Side-chain swaps in a minibinder against a Spongiibacter G-D-S-L lipolytic protein

The target, a G-D-S-L lipolytic protein from Spongiibacter: MIYPLSGILLGPVLLAQGRYVRGITPRLPEAAGPRSGQLGDSGQALRLLLVGDSAAAGVGVASQEEALLGQLVAGLAPLRPLHWRLLARSGDTSAQLLARLASESADAADAVVVSIGVNDVLAATGRGRWCNNITEIIRLLRERFAAKHIYFSALPPMHAFPALPQPLRWWLGLRARQLNTELRQLVEPLADCSYVQVPYTLHPAAIAEDGFHPGAAAYREWARYLVDEVGLGRGH

The starting 78-residue minibinder: DDLIDLDDLTPAERKAFEFMEKVFKELAKLIKKGKMSKKEANAMFDYLFEPIMELPEDEWPEAIKEMDKALEEILKNR

Structure prediction before any mutation:
């Protein structure tokens, strides 16, 4: 007789690994500093809105200047006057972001950057619900925030994160792939939306100490790609 | 509550999950017997699954067959 794990199903193993990883992963704070601001003449300003979860909130670096928000501001300020606002919270799923966008005071936004989905993977949000939530987020951004263009950043390639143990890493990678496929299919046909997949090289200096979140170099490359390669802020 | 929702998988994804379960069980046996380290098992898992992840989903059943043969060779040599 040998069942080396005697009737173990992969489901319970993945749950145990998920709990273990959550238990040993340092909880890093969101980046400190202002979450809104302006530079230059307000009458001609590009109105930038960044929304999402912990990555949008700058987990992984000490200040918003080093995070995606600050790096976007630094890249755009030489091009034109800016108003910017960050609406992000660590742990948010797409459903929680949707609820936040429905309840927050709304100002007009020309360009919106959305970074969401890792917590949907962790919460096992179904593909249908993910699509419905993204559709409703687009509707709210159009209607309440008068968004002119919405840029969705793809979920990171979780199957390539060596800090995650197998088989959990492959499972999370599969789920992230599923959500990215649905996201791309939803938004690429829309003239006012873009699906953005930043071509990162993952290496240790680019990742924060928790092994998951971007460090300063990764945030800088993310912002550079949005501004220089995607053209965020042009044509508005 | 559930990290895992198997009902949300396509047939090809379910076959991949079942193969992942088989691989996990077999490599766990080798670790328990002292024939493979955890580091080696992670590398072997990557070896078996990276080709599948890089393919369109409709090619997964055939890729899984190829990787199952690779698994059998690994087990035979241990």
């Amino acid at each position: 007789m040998i069942y080396p794990l005697s009737g173990i199903l992969l489901g319970p193993v993945l749950l145990a690994q998920g709990r273990y990883v959550r238990g040993i992963t340092p909880r890093l704070p969101e980046a400190a500093g202002p979450r809104s601001g302006q530079l230059g003449d307000s009458g001609q300003a590009l109105r930038l809105l960044l929304v999402g979860d912990s990555a949008a909130a700058g987990v992984g670096v000490a200040s918003q200047e080093e995070a995606l928000l600050g790096q976007l501001v630094a890249g755009l300020a030489p091009l034109r006057p800016l108003h910017w606002r960050l609406l992000a919270r660590s742990g948010d799923t797409s459903a929680q972001l949707l609820a936040r966008l429905a309840s927050e005071s709304a100002d007009a936004a020309d360009a919106v950057v959305v970074s969401i989905g890792v917590n949907d993977v962790l919460a096992a949000t179904g593909r249908g619900r993910w699509c419905n939530n993204i559709t409703e987020i687009i509707r709210l951004l159009r209607e309440r925030f008068a968004a002119k263009h919405i840029y969705f950043s793809a979920l990171p390639p979780m199957h390539a994160f060596p800090a995650l143990p197998q088989p959990l890493r492959w499972w999370l990678g599969l789920r992230a792939r599923q959500l990215n496929t649905e996201l791309r299919q939803l938004v690429e046909p829309l003239a006012d939306c873009s699906y953005v997949q930043v071509p990162y090289t993952l290496h240790p200096a680019a990742i924060a100490e928790d092994g998951f979140h971007p460090g300063a170099a990764a945030y800088r490359e993310w912002a550079r790609y949005l501004v220089d390669e995607v053209g965020l802020g042009r044509g508005h | 509550d559930d990290l895992i929702d198997l009902d949300d998988l396509t047939p090809a994804e379910r076959k991949a999950f079942e193969f992942m379960e088989k691989v996990f069980k077999e490599l766990a046996k080798l670790i328990k017997k002292g024939k493979m380290s955890k580091k080696e098992a992670n590398a072997m898992f990557d070896y078996l699954f990276e080709p599948i992840m890089e393919l369109p989903e409709d090619e997964w059943p055939e890729a899984i067959k190829e990787m199952d043969k690779a698994l059998e060779e690994i087990l035979k040599n241990r």

The site was mostly helical and greasy. Target L10, V13, L14 and L15 formed one hydrophobic stretch and P167, L168, W170, W171 and L174 another, with R127, Q166, R169, R175 and R177 offering polar partners. All structures and binding effects here were computed, not measured. Each step was made on the best design so far, called the parent sequence.

The first step swapped A to L at position 16 and K to F at position 29, both in binder helix 1. A16 lay against target W170, while K29 had no steady partner. Predicted affinity came back flat, and neither swap was kept. L16 reached target L174, but binder E13 lost its contact there, so the leucine may just have traded one contact for another. F29 stayed off the target.

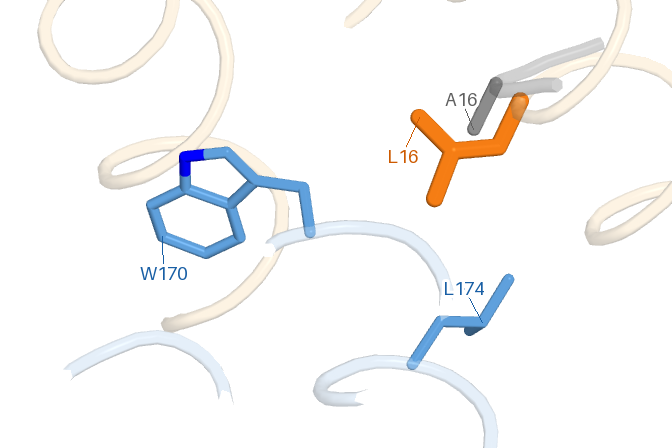
A to L at position 16 beside target W170 and L174, with the old side chain gray, the new one orange and target residues blue. These views use one predicted model apiece and draw its polar contacts as dashes; the text follows the consensus of the predictions, so the two can differ.

Next came M to Y at position 20 in helix 1, where the methionine nestled among target L10, P167, W170 and W171. Relative to the parent sequence, this made a poorer predicted binder. Y20 hydrogen-bonded to target Q166 but lost W171. A rigid ring probably fitted this hydrophobic hollow less well than a flexible chain.

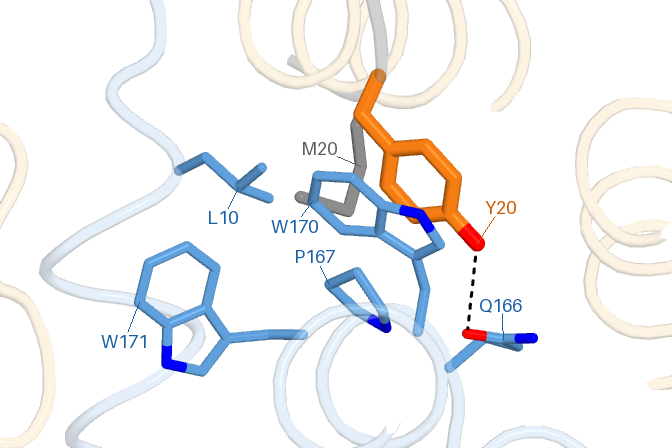
M to Y at position 20, with target L10, Q166, P167, W170 and W171.

Step three paired A to F at position 28 in helix 1 with D to Y at position 46 in helix 2. A28 had no lasting target contact, while D46 hydrogen-bonded to target Q166 and formed a salt bridge with R169. The modelled complex was likely looser. Neither ring engaged the target, so losing the aspartate's polar bonds was the most plausible cause.

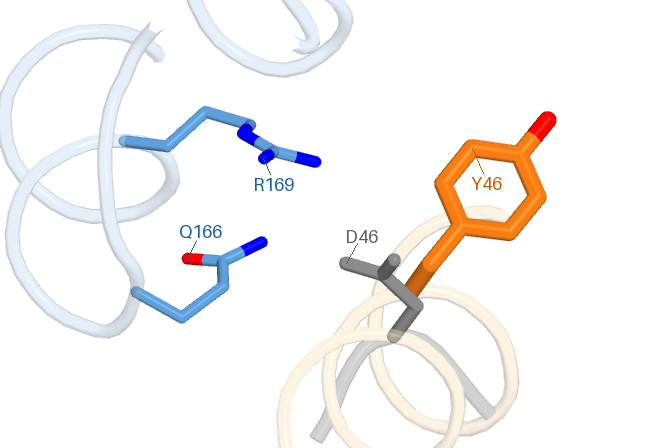
D to Y at position 46, with target Q166 and R169.

Step four swapped L to F at position 3 and I to V at position 4, in the binder's N-terminal loop. L3 touched target L14 and L15, and I4 touched target G11, L14 and W171. Predicted affinity went up, and this became the parent sequence. F3 kept the leucine's partners and added target L168 and W171, while V4 gave up L14. Binder D46 and E50 also picked up target W170. The phenyl ring may have helped by bridging the two hydrophobic stretches, though neither swap was tested alone.

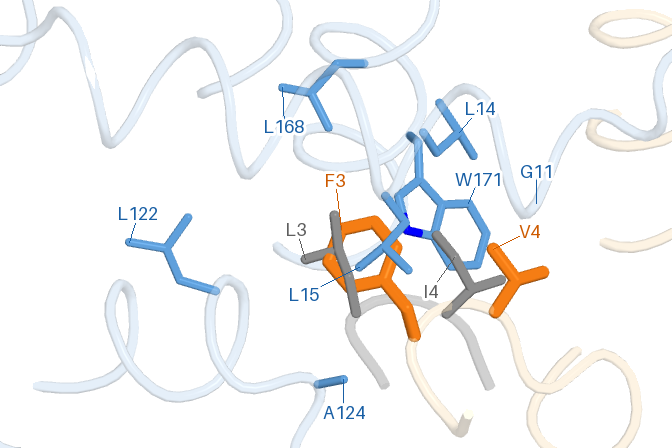
L to F at position 3 and I to V at position 4, with target G11, L14, L15, L168 and W171.

Step five made two loop swaps, F to L at position 3 and T to W at position 10. F3 spanned target L14, L15, L168 and W171, and T10 only grazed target R127. Against the parent sequence, this was predicted to be a far poorer binder. L3 made only a backbone hydrogen bond to target W171, W10 hardly reached the target, and binder D46 and E50 let go of target W170. The missing ring was the likelier culprit.

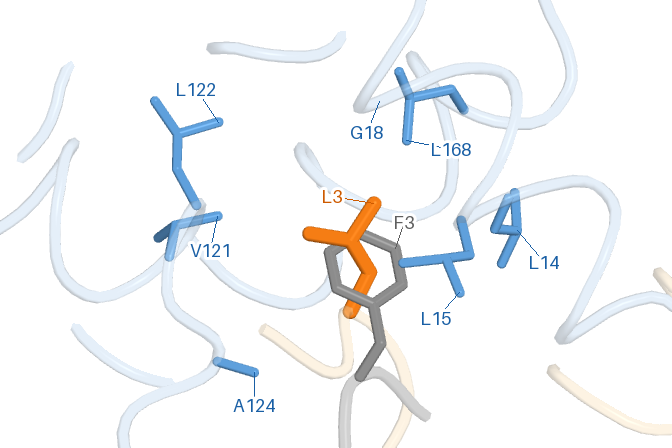
F to L at position 3, with target L14, L15 and L168.

Step six revisited the well-packed F3 and peripheral T10, with F to I at position 3 and T to D at position 10. The complex was expected to be much looser. I3 touched target L14 and bonded to W171 through its own backbone, while D10 just brushed target R127. Two very different residues at position 10 had given similar results, suggesting that aliphatic side chains could not cover the surface F3 did.

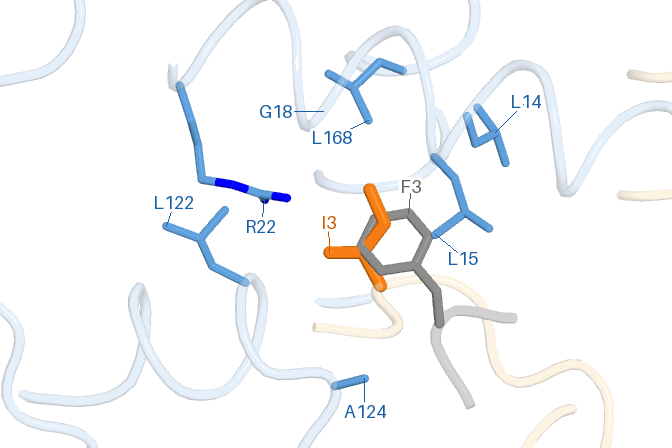
F to I at position 3, with target L14, L15 and L168.

Step seven was a single swap in helix 1, A to F at position 16. In this parent sequence the alanine made no steady target contact. Computed affinity rose, and the swap was carried forward. F16 settled against target L174, and binder V4 regained target L14. Leucine had also reached L174 without a gain, so the broader ring may have packed better, although that earlier step had a different parent and a second swap.

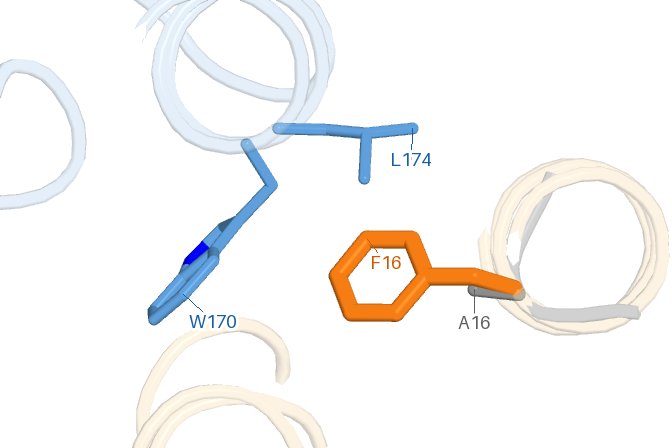
A to F at position 16, with target W170 and L174.

Step eight combined F to Y at position 17 in helix 1 with A to Y at position 41 in helix 2. F17 rested on target L10 and W171, and A41 had no regular partner. The pair made a better predicted binder and joined the parent sequence. Y17 kept its packing and hydrogen-bonded to the backbone of target G11, while Y41 lay against target Q166 and bonded to its backbone. Tyrosine can both pack and satisfy an exposed backbone group, and either swap could have supplied the gain.

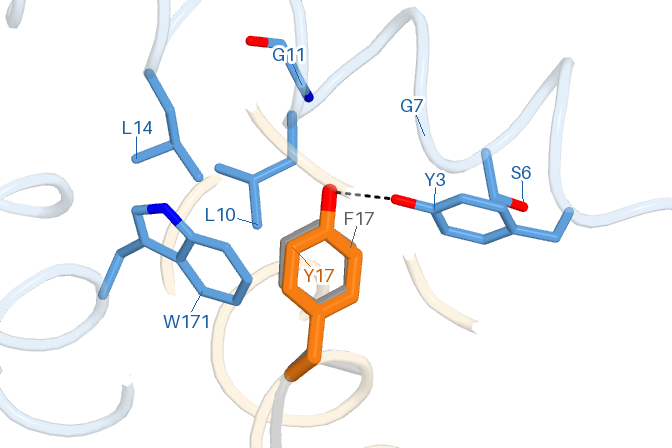
F to Y at position 17, with target L10, G11 and W171.

Step nine swapped F to A at position 19 in helix 1 and N to D at position 42 in helix 2. F19 had no steady target contact, and N42 touched target Q166. The modelled complex was likely no different, so the parent sequence stayed. A19 remained unengaged, and D42 hydrogen-bonded to target Y3. Binder Y41 lost its bond to the target backbone, which perhaps cancelled the new one.

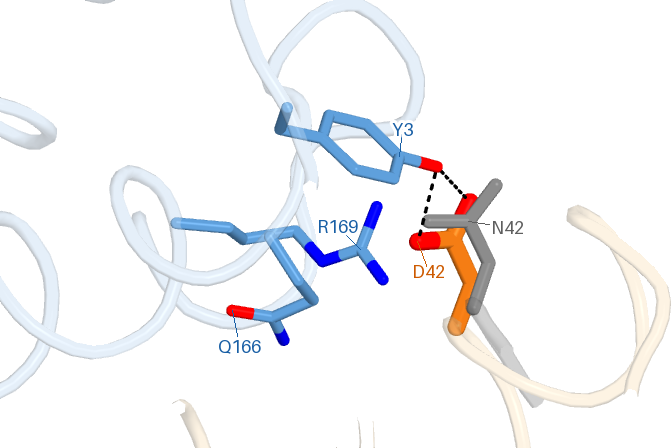
N to D at position 42, with target Y3, Q166 and R169.

Step ten tried E to A at position 50 in helix 2 and A to E at position 70 in helix 3. E50 leaned on target W170, while A70 sat outside the interface. Predicted affinity held level, and neither was kept. A50 still touched W170 and E70 found no partner, suggesting that the carboxylate at position 50 contributed little.

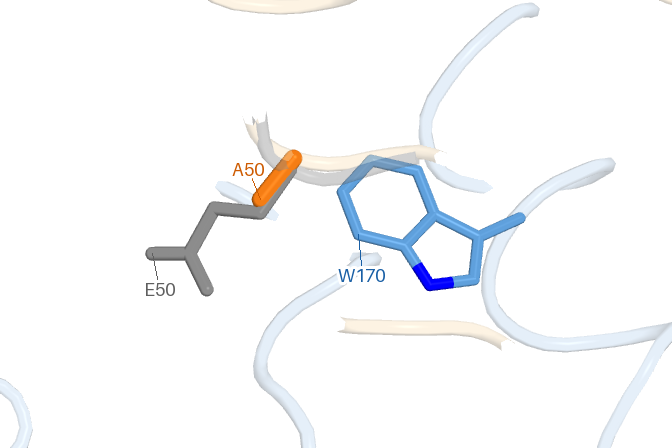
E to A at position 50, with target W170.

Step eleven lengthened two loop residues, V to L at position 4 and D to E at position 8. V4 touched target L14 and W171. D8 hydrogen-bonded with target R127 and Q178 and paired with the charge of R175. Relative to the parent sequence, the binder was predicted to be poorer. L4 added target G11 and L15, while E8 kept R127 and R175, touched G126 and lost Q178. The longer chains may have displaced the loop, but the contacts gave no clear explanation.

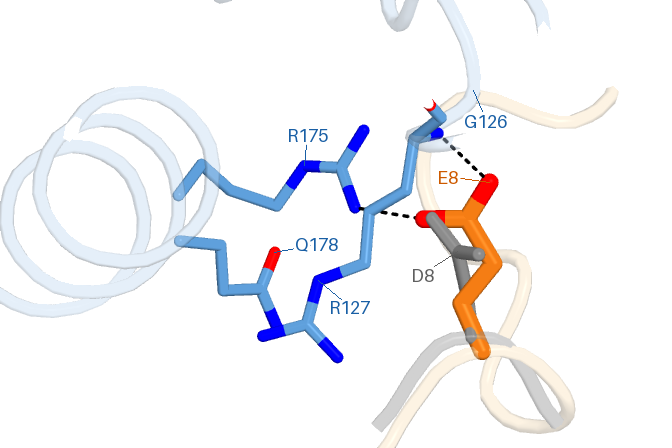
D to E at position 8, with target G126, R127, R175 and Q178.

Step twelve put F to Y at position 24 in helix 1 together with E to A at position 50. F24 covered target L10, V13 and P167, and E50 touched target W170. The complex was expected to be about as tight as before, and the parent sequence was retained. Both new residues kept the same partners, so the added hydroxyl seemed tolerated but unused.

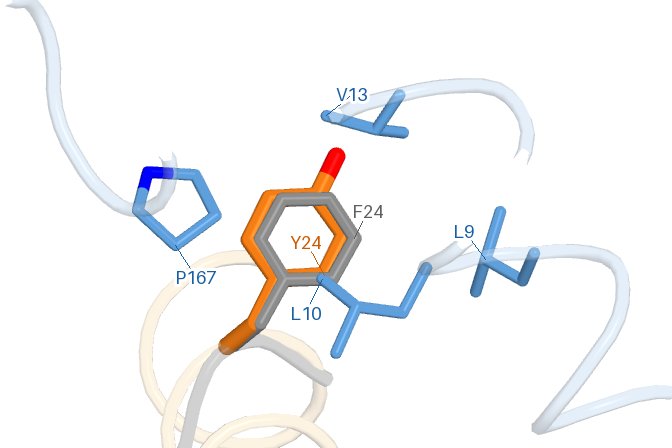
F to Y at position 24, with target L10, V13 and P167.

Step thirteen swapped M to K at position 20, amid target L10, P167, W170 and W171. Predicted affinity fell sharply. The modelled arrangement was too uncertain to read contacts from. Lysine is about as long and flexible as methionine, so the likely problem was burying a charge among nonpolar side chains.

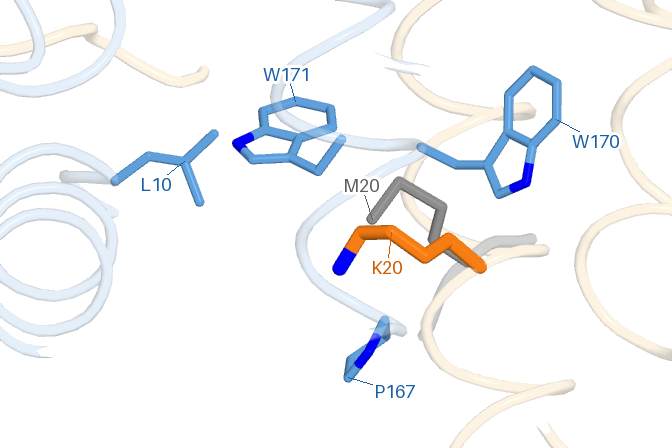
M to K at position 20, with target L10, P167, W170 and W171.

Step fourteen made M to V at position 20 and Y to S at position 41. M20 filled that same hollow, and Y41 held target Q166. Compared with the parent sequence, this gave a weaker predicted binder. V20 reached only target L10, and S41 made no lasting contact. Both were probably too short, and their shares of the loss could not be separated.

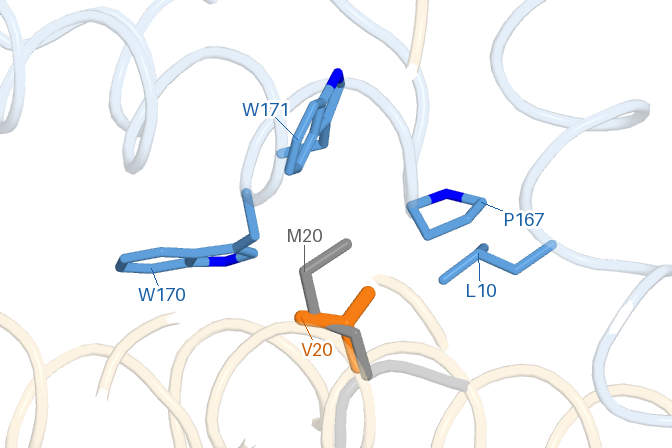
M to V at position 20, with target L10, P167, W170 and W171.

Step fifteen swapped Y to L at position 17 and E to I at position 21, in helix 1. Y17 touched target L10 and W171 and bonded to the G11 backbone. E21 touched target S6 and L10 and bonded to the L10 backbone. The modelled complex was likely looser. L17 kept only W171, I21 lay against target S6, G7 and L10, and both hydrogen bonds vanished. Losing those bonds or the ring's reach could have accounted for it.

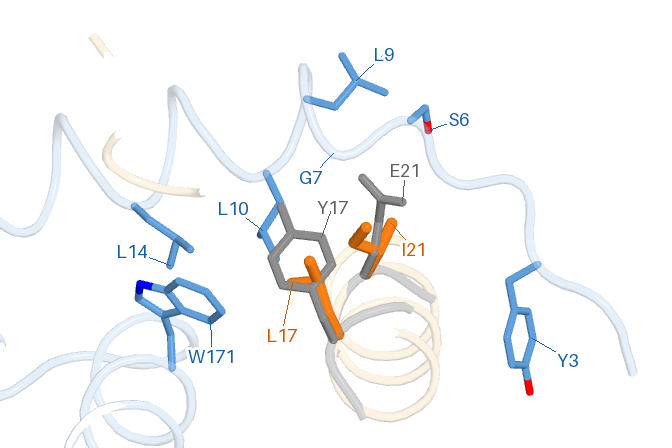
Y to L at position 17 and E to I at position 21, with target S6, G7, L10 and W171.

Step sixteen tried F to Y at position 3 and D to W at position 46. F3 sat among target L14, L15, L168 and W171, and D46 bonded to target Q166, R169 and W170. Computed affinity dropped steeply. Binder Y3 merely skimmed target L15, perhaps because its hydroxyl was costly to bury. W46 lay against target H159, A160 and W170 but made none of the aspartate's polar bonds. Either swap, or both, could have done the damage.

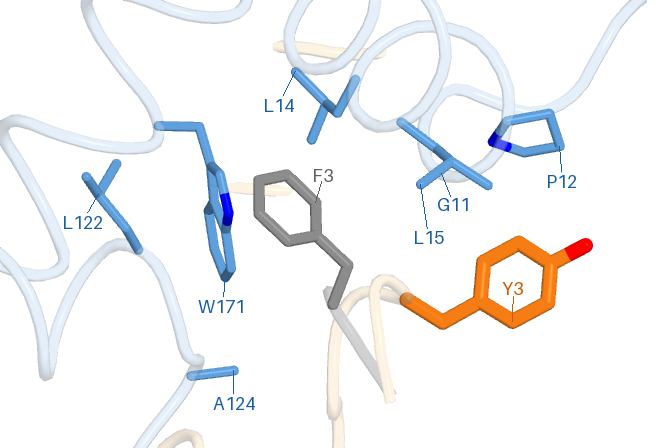
F to Y at position 3, with target L14, L15 and W171.

Step seventeen paired V to Y at position 4 with E to N at position 21. V4 rested on target L14 and W171, and E21 on target S6 and L10. The result was a poorer predicted binder than the parent sequence. N21 preserved the bond to the L10 backbone. Y4 touched target A124 and W171, while binder F3 lost target L14, L168 and W171, suggesting that the bulky tyrosine had crowded out its neighbor.

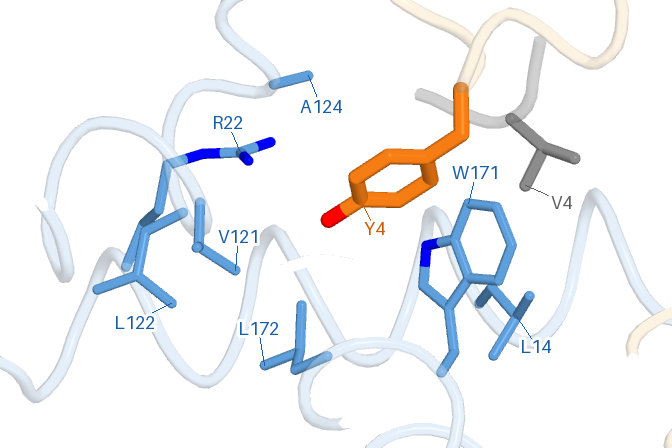
V to Y at position 4, with target L14, A124 and W171.

Step eighteen swapped E to A at position 21, where the glutamate touched target S6 and L10 and bonded to the L10 backbone. The modelled complex was likely no tighter or looser, and the swap was not kept. A21 still touched both residues, without the hydrogen bond. That bond therefore looked dispensable, which pointed to position 17 as the likelier source of the loss in step fifteen.

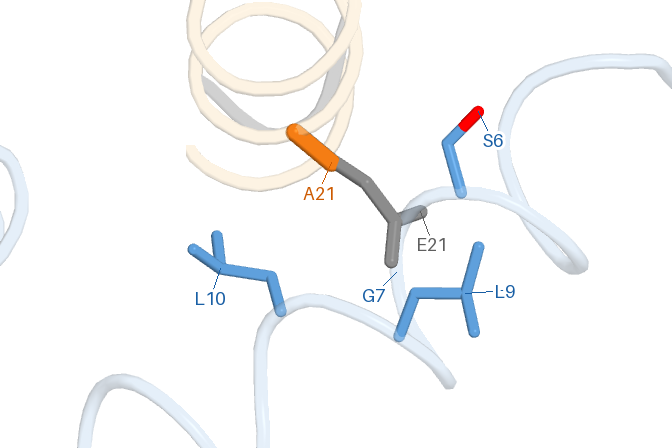
E to A at position 21, with target S6 and L10.

The best design overall came from step eight: DDFVDLDDLTPAERKFYEFMEKVFKELAKLIKKGKMSKKEYNAMFDYLFEPIMELPEDEWPEAIKEMDKALEEILKNR

It carried L to F at position 3, I to V at position 4, A to F at position 16, F to Y at position 17 and A to Y at position 41. It was predicted to bind far better than the starting design, with a confidently modelled interface.

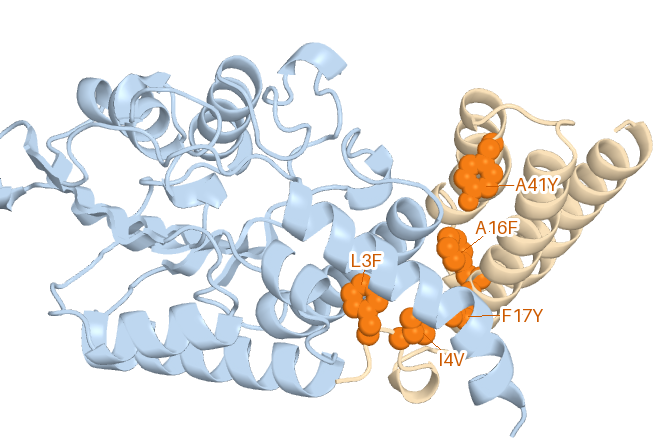
The whole final complex, with the target pale blue, the binder pale orange and side chains that differ from the start as orange spheres.

For this target, the predictions favored closely fitted hydrophobic side chains with polar bonds around them. On the binder, that meant phenylalanine at position 3 to span target L14, L15, L168 and W171, with a compact valine beside it at position 4. It also meant phenylalanine at position 16 against target L174, a flexible, uncharged methionine at position 20, and tyrosines at positions 17 and 41 reaching the target backbone at G11 and Q166. The favored designs kept binder D8 and D46 opposite target R175 and R169. Binder E13, F45, F49, M53 and W60 also lined the interface but were never varied.

The predictions tolerated alanine at binder positions 21 and 50 and tyrosine at position 24. They went against lysine or tyrosine at position 20. On the less direct evidence of paired swaps, they also went against replacing F3, enlarging V4, shortening Y17, M20 or Y41, and trading D46 for an aromatic ring.